Mutational analysis of a nanobody designed against peptidyl-tRNA hydrolase

The target is a bacterial peptidyl-tRNA hydrolase: MSKLITITRQDLPIGYQIAQCCHSVADFAYYQPELFKYWRENSNYKICLSVKDEQSLIKLHKKLIDKGAQVVAFIEPDLQNQMTAITFYGTPEYQKVTSYLPLAGKQLNHNIL

The starting nanobody, numbered sequentially along its chain, is: QVQLQESGGGLVQAGGSLRLSCAGSGRLSDMLVLAWFRQAPGKEREFVSSIFVEIDLLVYRDSVKGRFTIARDNAANAVYLQMNSLKPEDTAVYYCAARSGGKEYNYWGQGTQVTVSS

The two are predicted to dock like this:
Amino acid sequence: MSKLITITRQDLPIGYQIAQCCHSVADFAYYQPELFKYWRENSNYKICLSVKDEQSLIKLHKKLIDKGAQVVAFIEPDLQNQMTAITFYGTPEYQKVTSYLPLAGKQLNHNIL
Amino acid sequence: QVQLQESGGGLVQAGGSLRLSCAGSGRLSDMLVLAWFRQAPGKEREFVSSIFVEIDLLVYRDSVKGRFTIARDNAANAVYLQMNSLKPEDTAVYYCAARSGGKEYNYWGQGTQVTVSS
């Protein structure tokens, strides 16, 4: 079953993680409108995951595009144009790349707080 | 330590073109992000364009989209800014910058002046 997959960063406050995921989904809908419509009309299954930081997100982005995924990134002007989230259509093949990741909504050092 | 040096600035008439170059003393391909910033007299430094090195993702300030192009050349160890359809509002000192892994740009060039006359 294919999913629309969004990945954000654990080094962002949880409220920011929510907003960045929303921006990235909106950008995916804007730049990949036919793929977004297909997803919405068929599976409509959504998952939001997270990685440690921007470097981890960029490395994951590269791994996905090297496998042929259509990845859309959100670049946040208010954070010096850092990459804060990515969204892609997660076929079963692409899900293998991300299946080990924790859900979004966890913050780095959460267990300490 | 990476040192950055800009070149290619100058005086140009509105509607004209310039190509800025930025050479690095260390390998620019090892950077996370390469970017161009600009600062007009009496204004804050502002973002112009960047490239995420590993994935070749290009980012532009809205006011330069379709007119400016960022590119890099690994063999020359350089990053470029091709500036077309220049406007007087583009007049500024242009800076090359790099981020190696942090959230802040930690390497900066000295700047090159671009002046666009009416």

All structures and binding effects here are model predictions, and experiments might show otherwise.

The first variant combines p.Leu32Ile in CDR1, where leucine rests against target Gln55 and Ile58, with p.Ser100Arg in CDR3, where serine grazes Gln55. Computed binding goes down. Arg100 gains nothing, and both Ile32 and binder Ile55 lose target Ile58, suggesting a looser fit against this helix. The starting design remains the baseline.

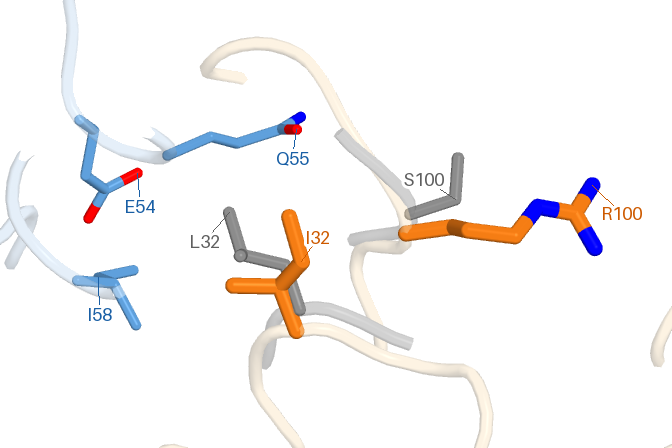
p.Leu32Ile and p.Ser100Arg, with old side chains in gray, new ones in orange, and target Glu54, Gln55 and Ile58 in blue. These views use one predicted model apiece and draw its polar contacts as dashes; the text follows the consensus of the predictions, so the two can differ.

Next, p.Leu32Asn changes the same helix contact, while p.Glu104His replaces a CDR3 residue that skims target Gln80. The calculation strongly disfavors the pair and yields no reliable complex. A polar amide probably suits Ile58 poorly, though the histidine may also contribute.

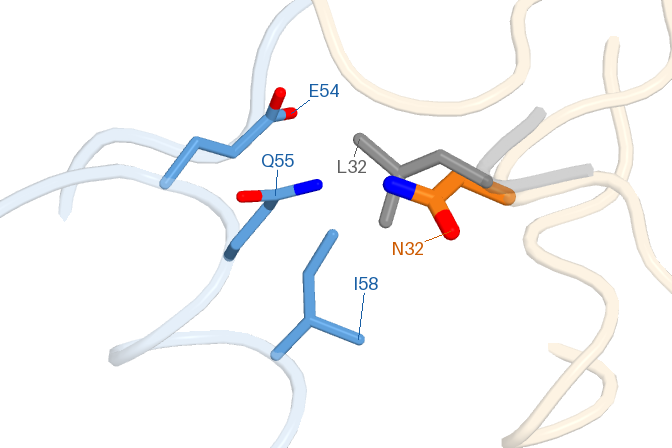
p.Leu32Asn beside target Glu54, Gln55 and Ile58.

p.Leu32Ile then returns alongside p.Arg99Tyr, at a CDR3 arginine that forms a salt bridge with target Glu54. This variant comes out far behind in the prediction. Its placement is uncertain, unlike that of the earlier Ile32 variant, which casts suspicion on the lost charge pair.

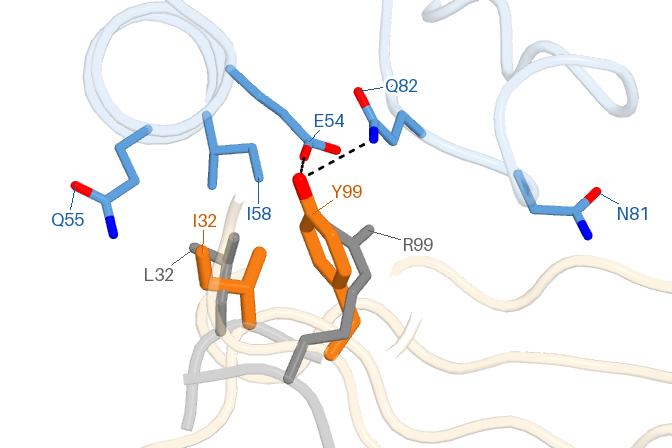
p.Arg99Tyr and p.Leu32Ile near target Glu54, Gln55 and Ile58.

In CDR3, p.Gly102Ser alters a residue with no stable target contact, and p.Lys103Gly removes a lysine lying against target Gln82, close to the likewise positive Arg9. The pair is predicted to improve binding and becomes the baseline. Ser102 hydrogen-bonds to target Glu54, while Gly103 only brushes Gln80 and Gln82. The new bond, relief of charge repulsion, or both could be responsible.

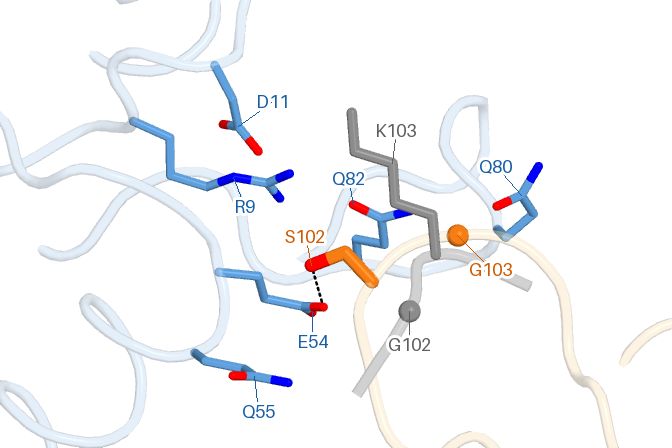
p.Lys103Gly and p.Gly102Ser with target Arg9, Glu54, Gln80 and Gln82.

p.Arg99Asn and p.Ser102Tyr together replace the salt bridge and hydrogen bond partners of target Glu54. Computed binding falls sharply, and no dependable pose emerges. Asparagine is short and neutral and tyrosine much bulkier than serine, so the carboxylate plausibly loses both partners.

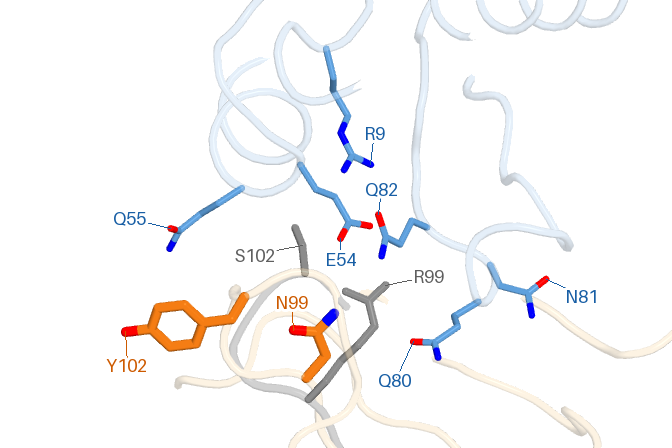
p.Arg99Asn and p.Ser102Tyr around target Arg9, Glu54 and Gln82.

p.Phe52Gly removes the CDR2 ring that sits on target Ile58, Ile75 and Met83. The mutation is heavily disfavored by the calculation, which cannot settle on a binding mode. Glycine presumably leaves this hydrophobic patch, spanning helix and strands, uncovered.

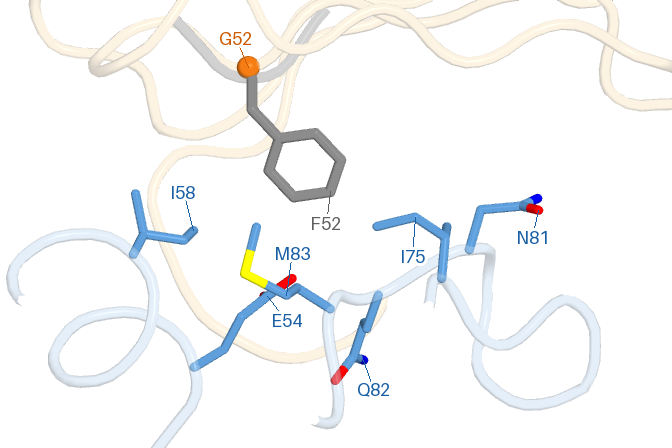
p.Phe52Gly laid onto the baseline pose, with target Ile58, Ile75 and Met83.

p.Leu57Trp enlarges a CDR2 residue in light contact with target Ala73, Ile75 and Met83, and p.Gly103Gln adds a side chain near Gln80 and Gln82. Together they are predicted to impair binding severely. No trustworthy complex results, and crowding at either site is conceivable.

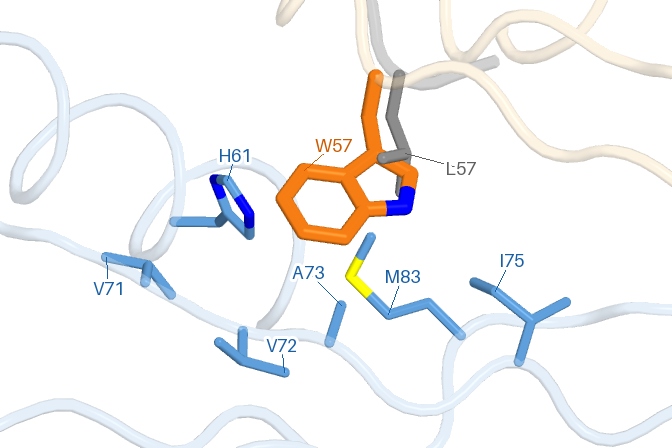
p.Leu57Trp among target His61, Ala73, Ile75 and Met83.

With p.Leu32Pro, the leucine on target Gln55 and Ile58 is changed alone. The variant finishes far behind in the prediction, without a well-defined pose. Proline lacks leucine's reach and may also distort CDR1.

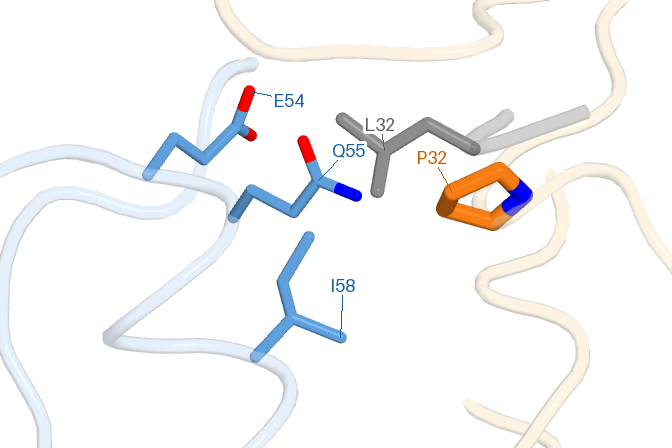
p.Leu32Pro facing target Glu54, Gln55 and Ile58.

p.Glu104Asn shortens and neutralizes a residue that now lies against target Gln80 and hydrogen-bonds to it. Computed binding is essentially unchanged, and the baseline stands. Asn104 keeps a hydrogen bond to Gln80, so the negative charge seems dispensable.

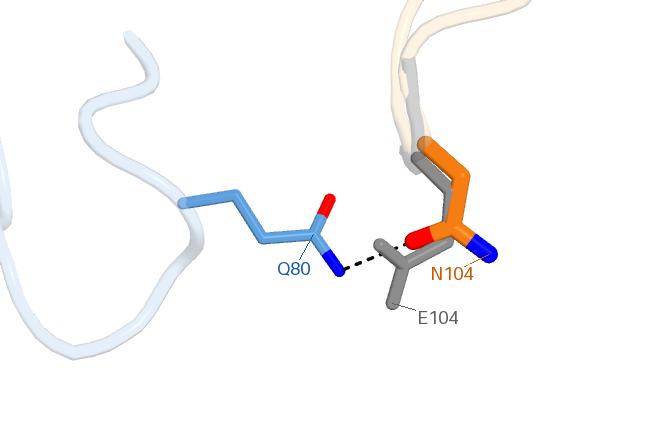
p.Glu104Asn next to target Gln80.

p.Arg99Tyr, now on its own, replaces the salt bridge partner of target Glu54. The calculation disfavors it by a wide margin and finds no convincing arrangement. This isolates the importance of Arg99, most likely because a neutral ring cannot offset the glutamate's charge.

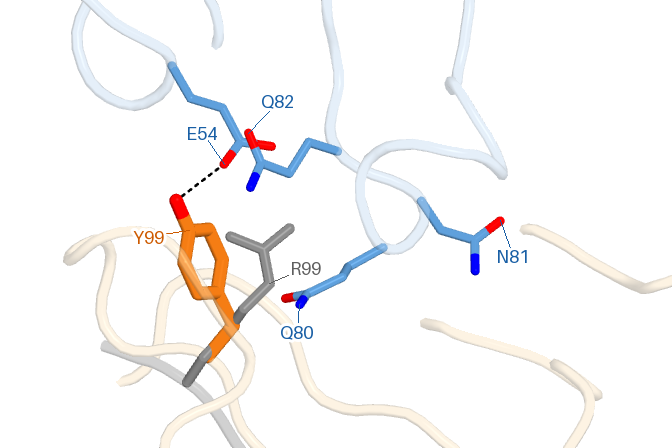
p.Arg99Tyr with target Glu54, Gln80, Asn81 and Gln82.

p.Ser102Leu exchanges the hydroxyl bonded to target Glu54 for a hydrocarbon branch. Computed binding drops steeply, leaving the pose unresolved. Since glycine was tolerated here, bulk beside the carboxylate probably matters as well as the missing bond.

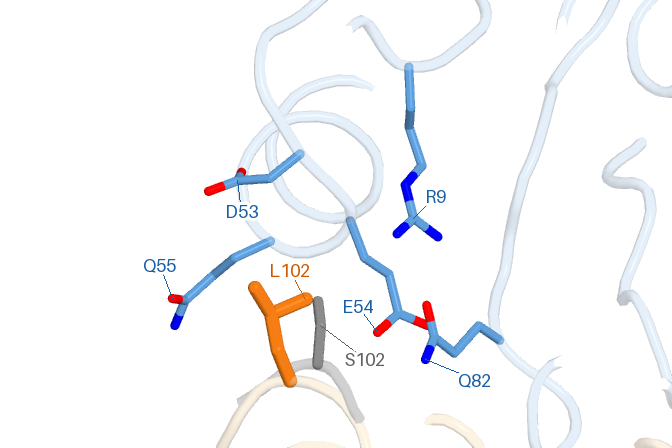
p.Ser102Leu near target Arg9, Asp53 and Glu54.

p.Ser100Ile changes a residue whose backbone hydrogen-bonds to target Gln55, and p.Ser102Arg again replaces the serine bonded to Glu54. A large impairment of binding is predicted. Ile100 merely grazes Gln55, and Arg102 finds no lasting partner. Despite its complementary charge, arginine may be too long to engage Glu54 from here.

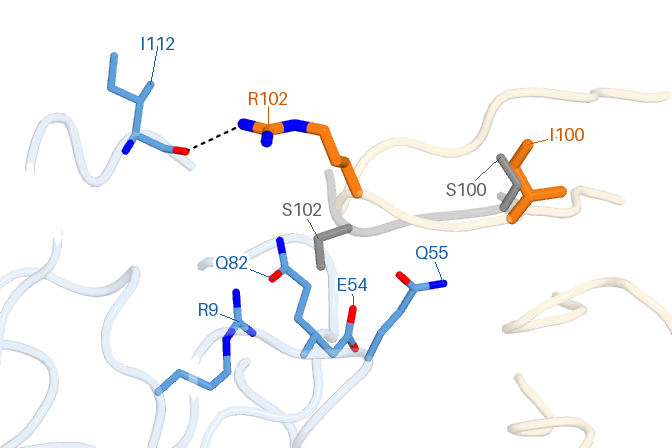
p.Ser102Arg and p.Ser100Ile with target Arg9, Glu54 and Gln55.

The following variant carries p.Phe52Trp, on target Ile58, Ile75 and Met83, and p.Glu104Tyr, at the hydrogen bond to Gln80. It comes out far behind in the prediction and cannot be placed with confidence. The indole may overfill phenylalanine's site, but the tyrosine cannot be excluded as a cause.

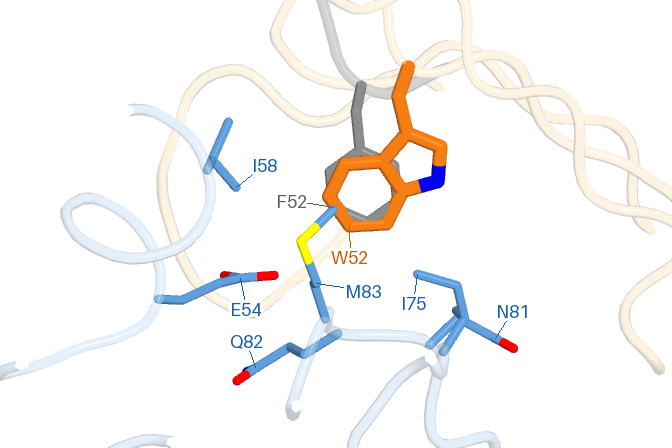
p.Phe52Trp against target Ile58, Ile75 and Met83.

p.Ile55Asp puts a charge in CDR2 where isoleucine meets target Ile58, His61, Lys62 and Ile65, while p.Glu104Gln neutralizes the partner of Gln80. Computed binding decreases. Asp55 hydrogen-bonds to His61 and retains Lys62 but loses the isoleucines, although binder Glu54 now reaches Ile58. Gln104 touches Gln80 without the hydrogen bond. The new polar contact probably fails to repay the lost hydrophobic ones.

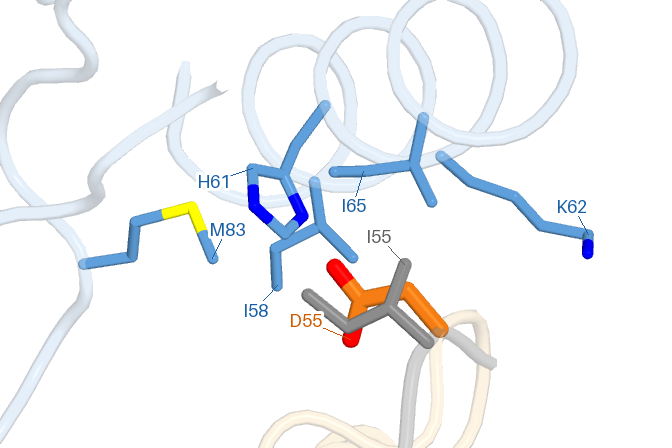
p.Ile55Asp with target Ile58, His61, Lys62 and Ile65.

p.Leu32Trp places a large ring at the contact with target Gln55 and Ile58. The calculation strongly disfavors it. Trp32 keeps those neighbors and adds Lys59, but binder Ile55 loses Ile58, so the extra bulk may disturb the seating of CDR2.

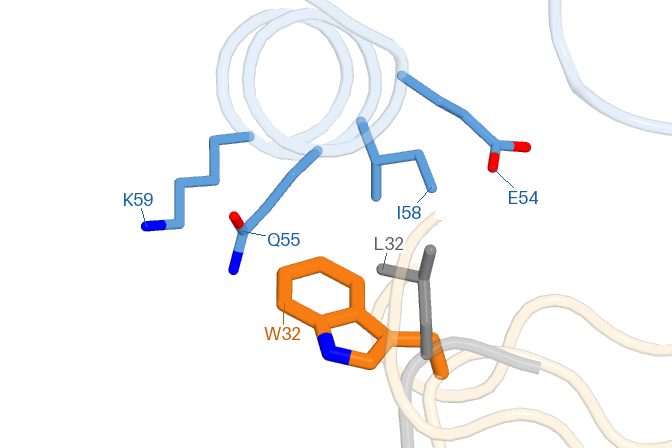
p.Leu32Trp along target Gln55, Ile58 and Lys59.

p.Val59Ile adds a carbon to the valine at the end of CDR2 that touches target Ile75. It is predicted to impair binding. Ile59 touches the same residue, and the contacts offer no explanation.

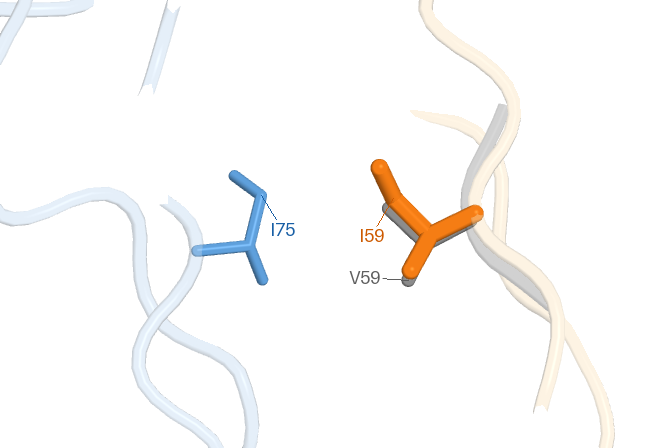
p.Val59Ile beside target Ile75.

p.Ile55Val trims a carbon from the side chain on target Ile58, His61, Lys62 and Ile65. Computed binding goes up, and the mutation joins the baseline. Val55 gives up only Ile58, while binder Phe52 gains target Gln82. A smaller, still hydrophobic residue may let the loop settle more comfortably.

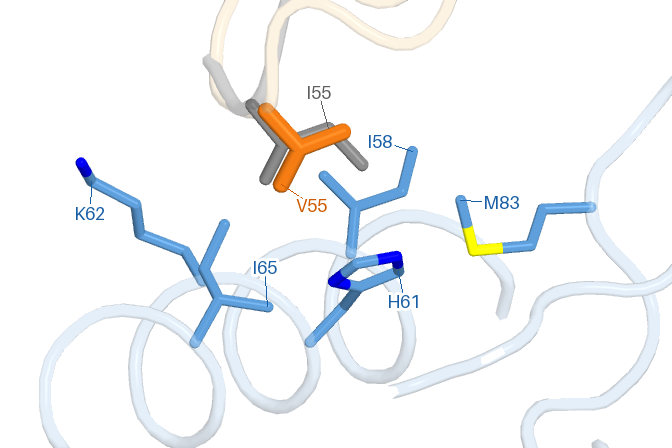
p.Ile55Val with target Ile58, His61, Lys62 and Ile65.

p.Val55Ala shortens that position again, at target His61, Lys62 and Ile65, and p.Leu57Val shortens the leucine on Ile75. The pair falls far behind in the prediction. Val57 still reaches Ile75, but Ala55 retains only His61, suggesting that alanine is too small to cover the helix.

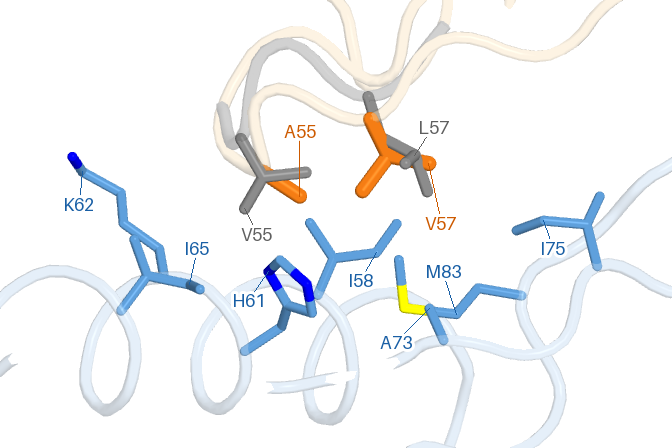
p.Val55Ala and p.Leu57Val with target His61, Lys62, Ile65 and Ile75.

p.Glu54Leu replaces the binder's CDR2 glutamate, which lies against target Ile58, and p.Glu104Gln changes a residue now bonded to Gln80 through its backbone. The calculation favors this variant, and both mutations are kept. Leu54 contacts Ile58, Lys59 and Lys62, whereas Gln104 only skims Gln80. Leucine plausibly suits the isoleucine and the hydrocarbon stems of the lysines, although its effect is not isolated.

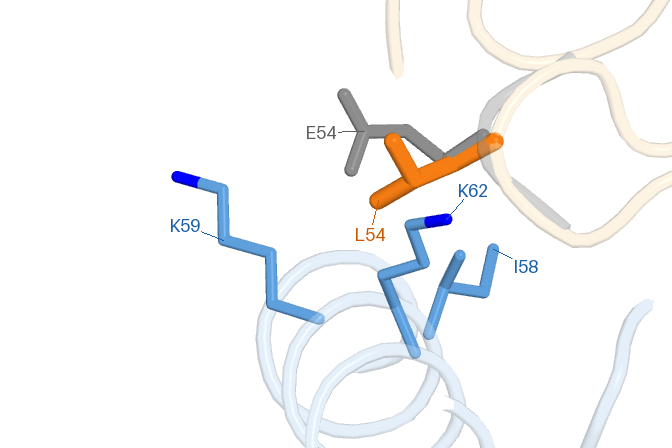
p.Glu54Leu against target Ile58, Lys59 and Lys62.

The best design overall carries p.Glu54Leu, p.Ile55Val, p.Gly102Ser, p.Lys103Gly and p.Glu104Gln, and comes out far ahead of the start in the prediction, with a confidently modelled interface. Its sequence is: QVQLQESGGGLVQAGGSLRLSCAGSGRLSDMLVLAWFRQAPGKEREFVSSIFVLVDLLVYRDSVKGRFTIARDNAANAVYLQMNSLKPEDTAVYYCAARSGSGQYNYWGQGTQVTVSS

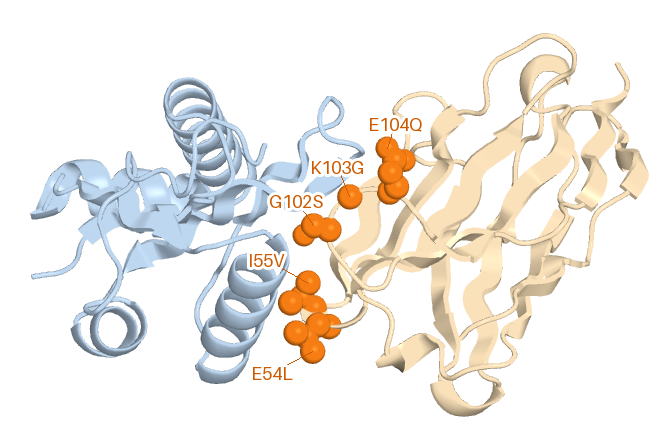
The whole final complex, with the target in pale blue, the binder in pale orange, and side chains that differ from the start as orange spheres.

For this target, the predictions favor a closely sized hydrophobic surface with a charged anchor. Binder Phe52 covers target Ile58, Ile75, Gln82 and Met83. Medium aliphatic side chains meet the helix, with Leu32 on Ile58, Leu54 on Ile58, Lys59 and Lys62, and Val55 on His61, Lys62 and Ile65. Binder Leu57 and Val59 rest on target Ile75, and framework Phe47, never varied, on Asn81.

In CDR3, the predictions favor Arg99 paired with target Glu54 and small residues at 102 and 103, while position 104 accepts a neutral amide. They argue against replacing Leu32, Phe52 or Arg99, adding bulk at 59 or 102, and, less certainly, making position 55 charged or very small or keeping a positive charge near target Arg9.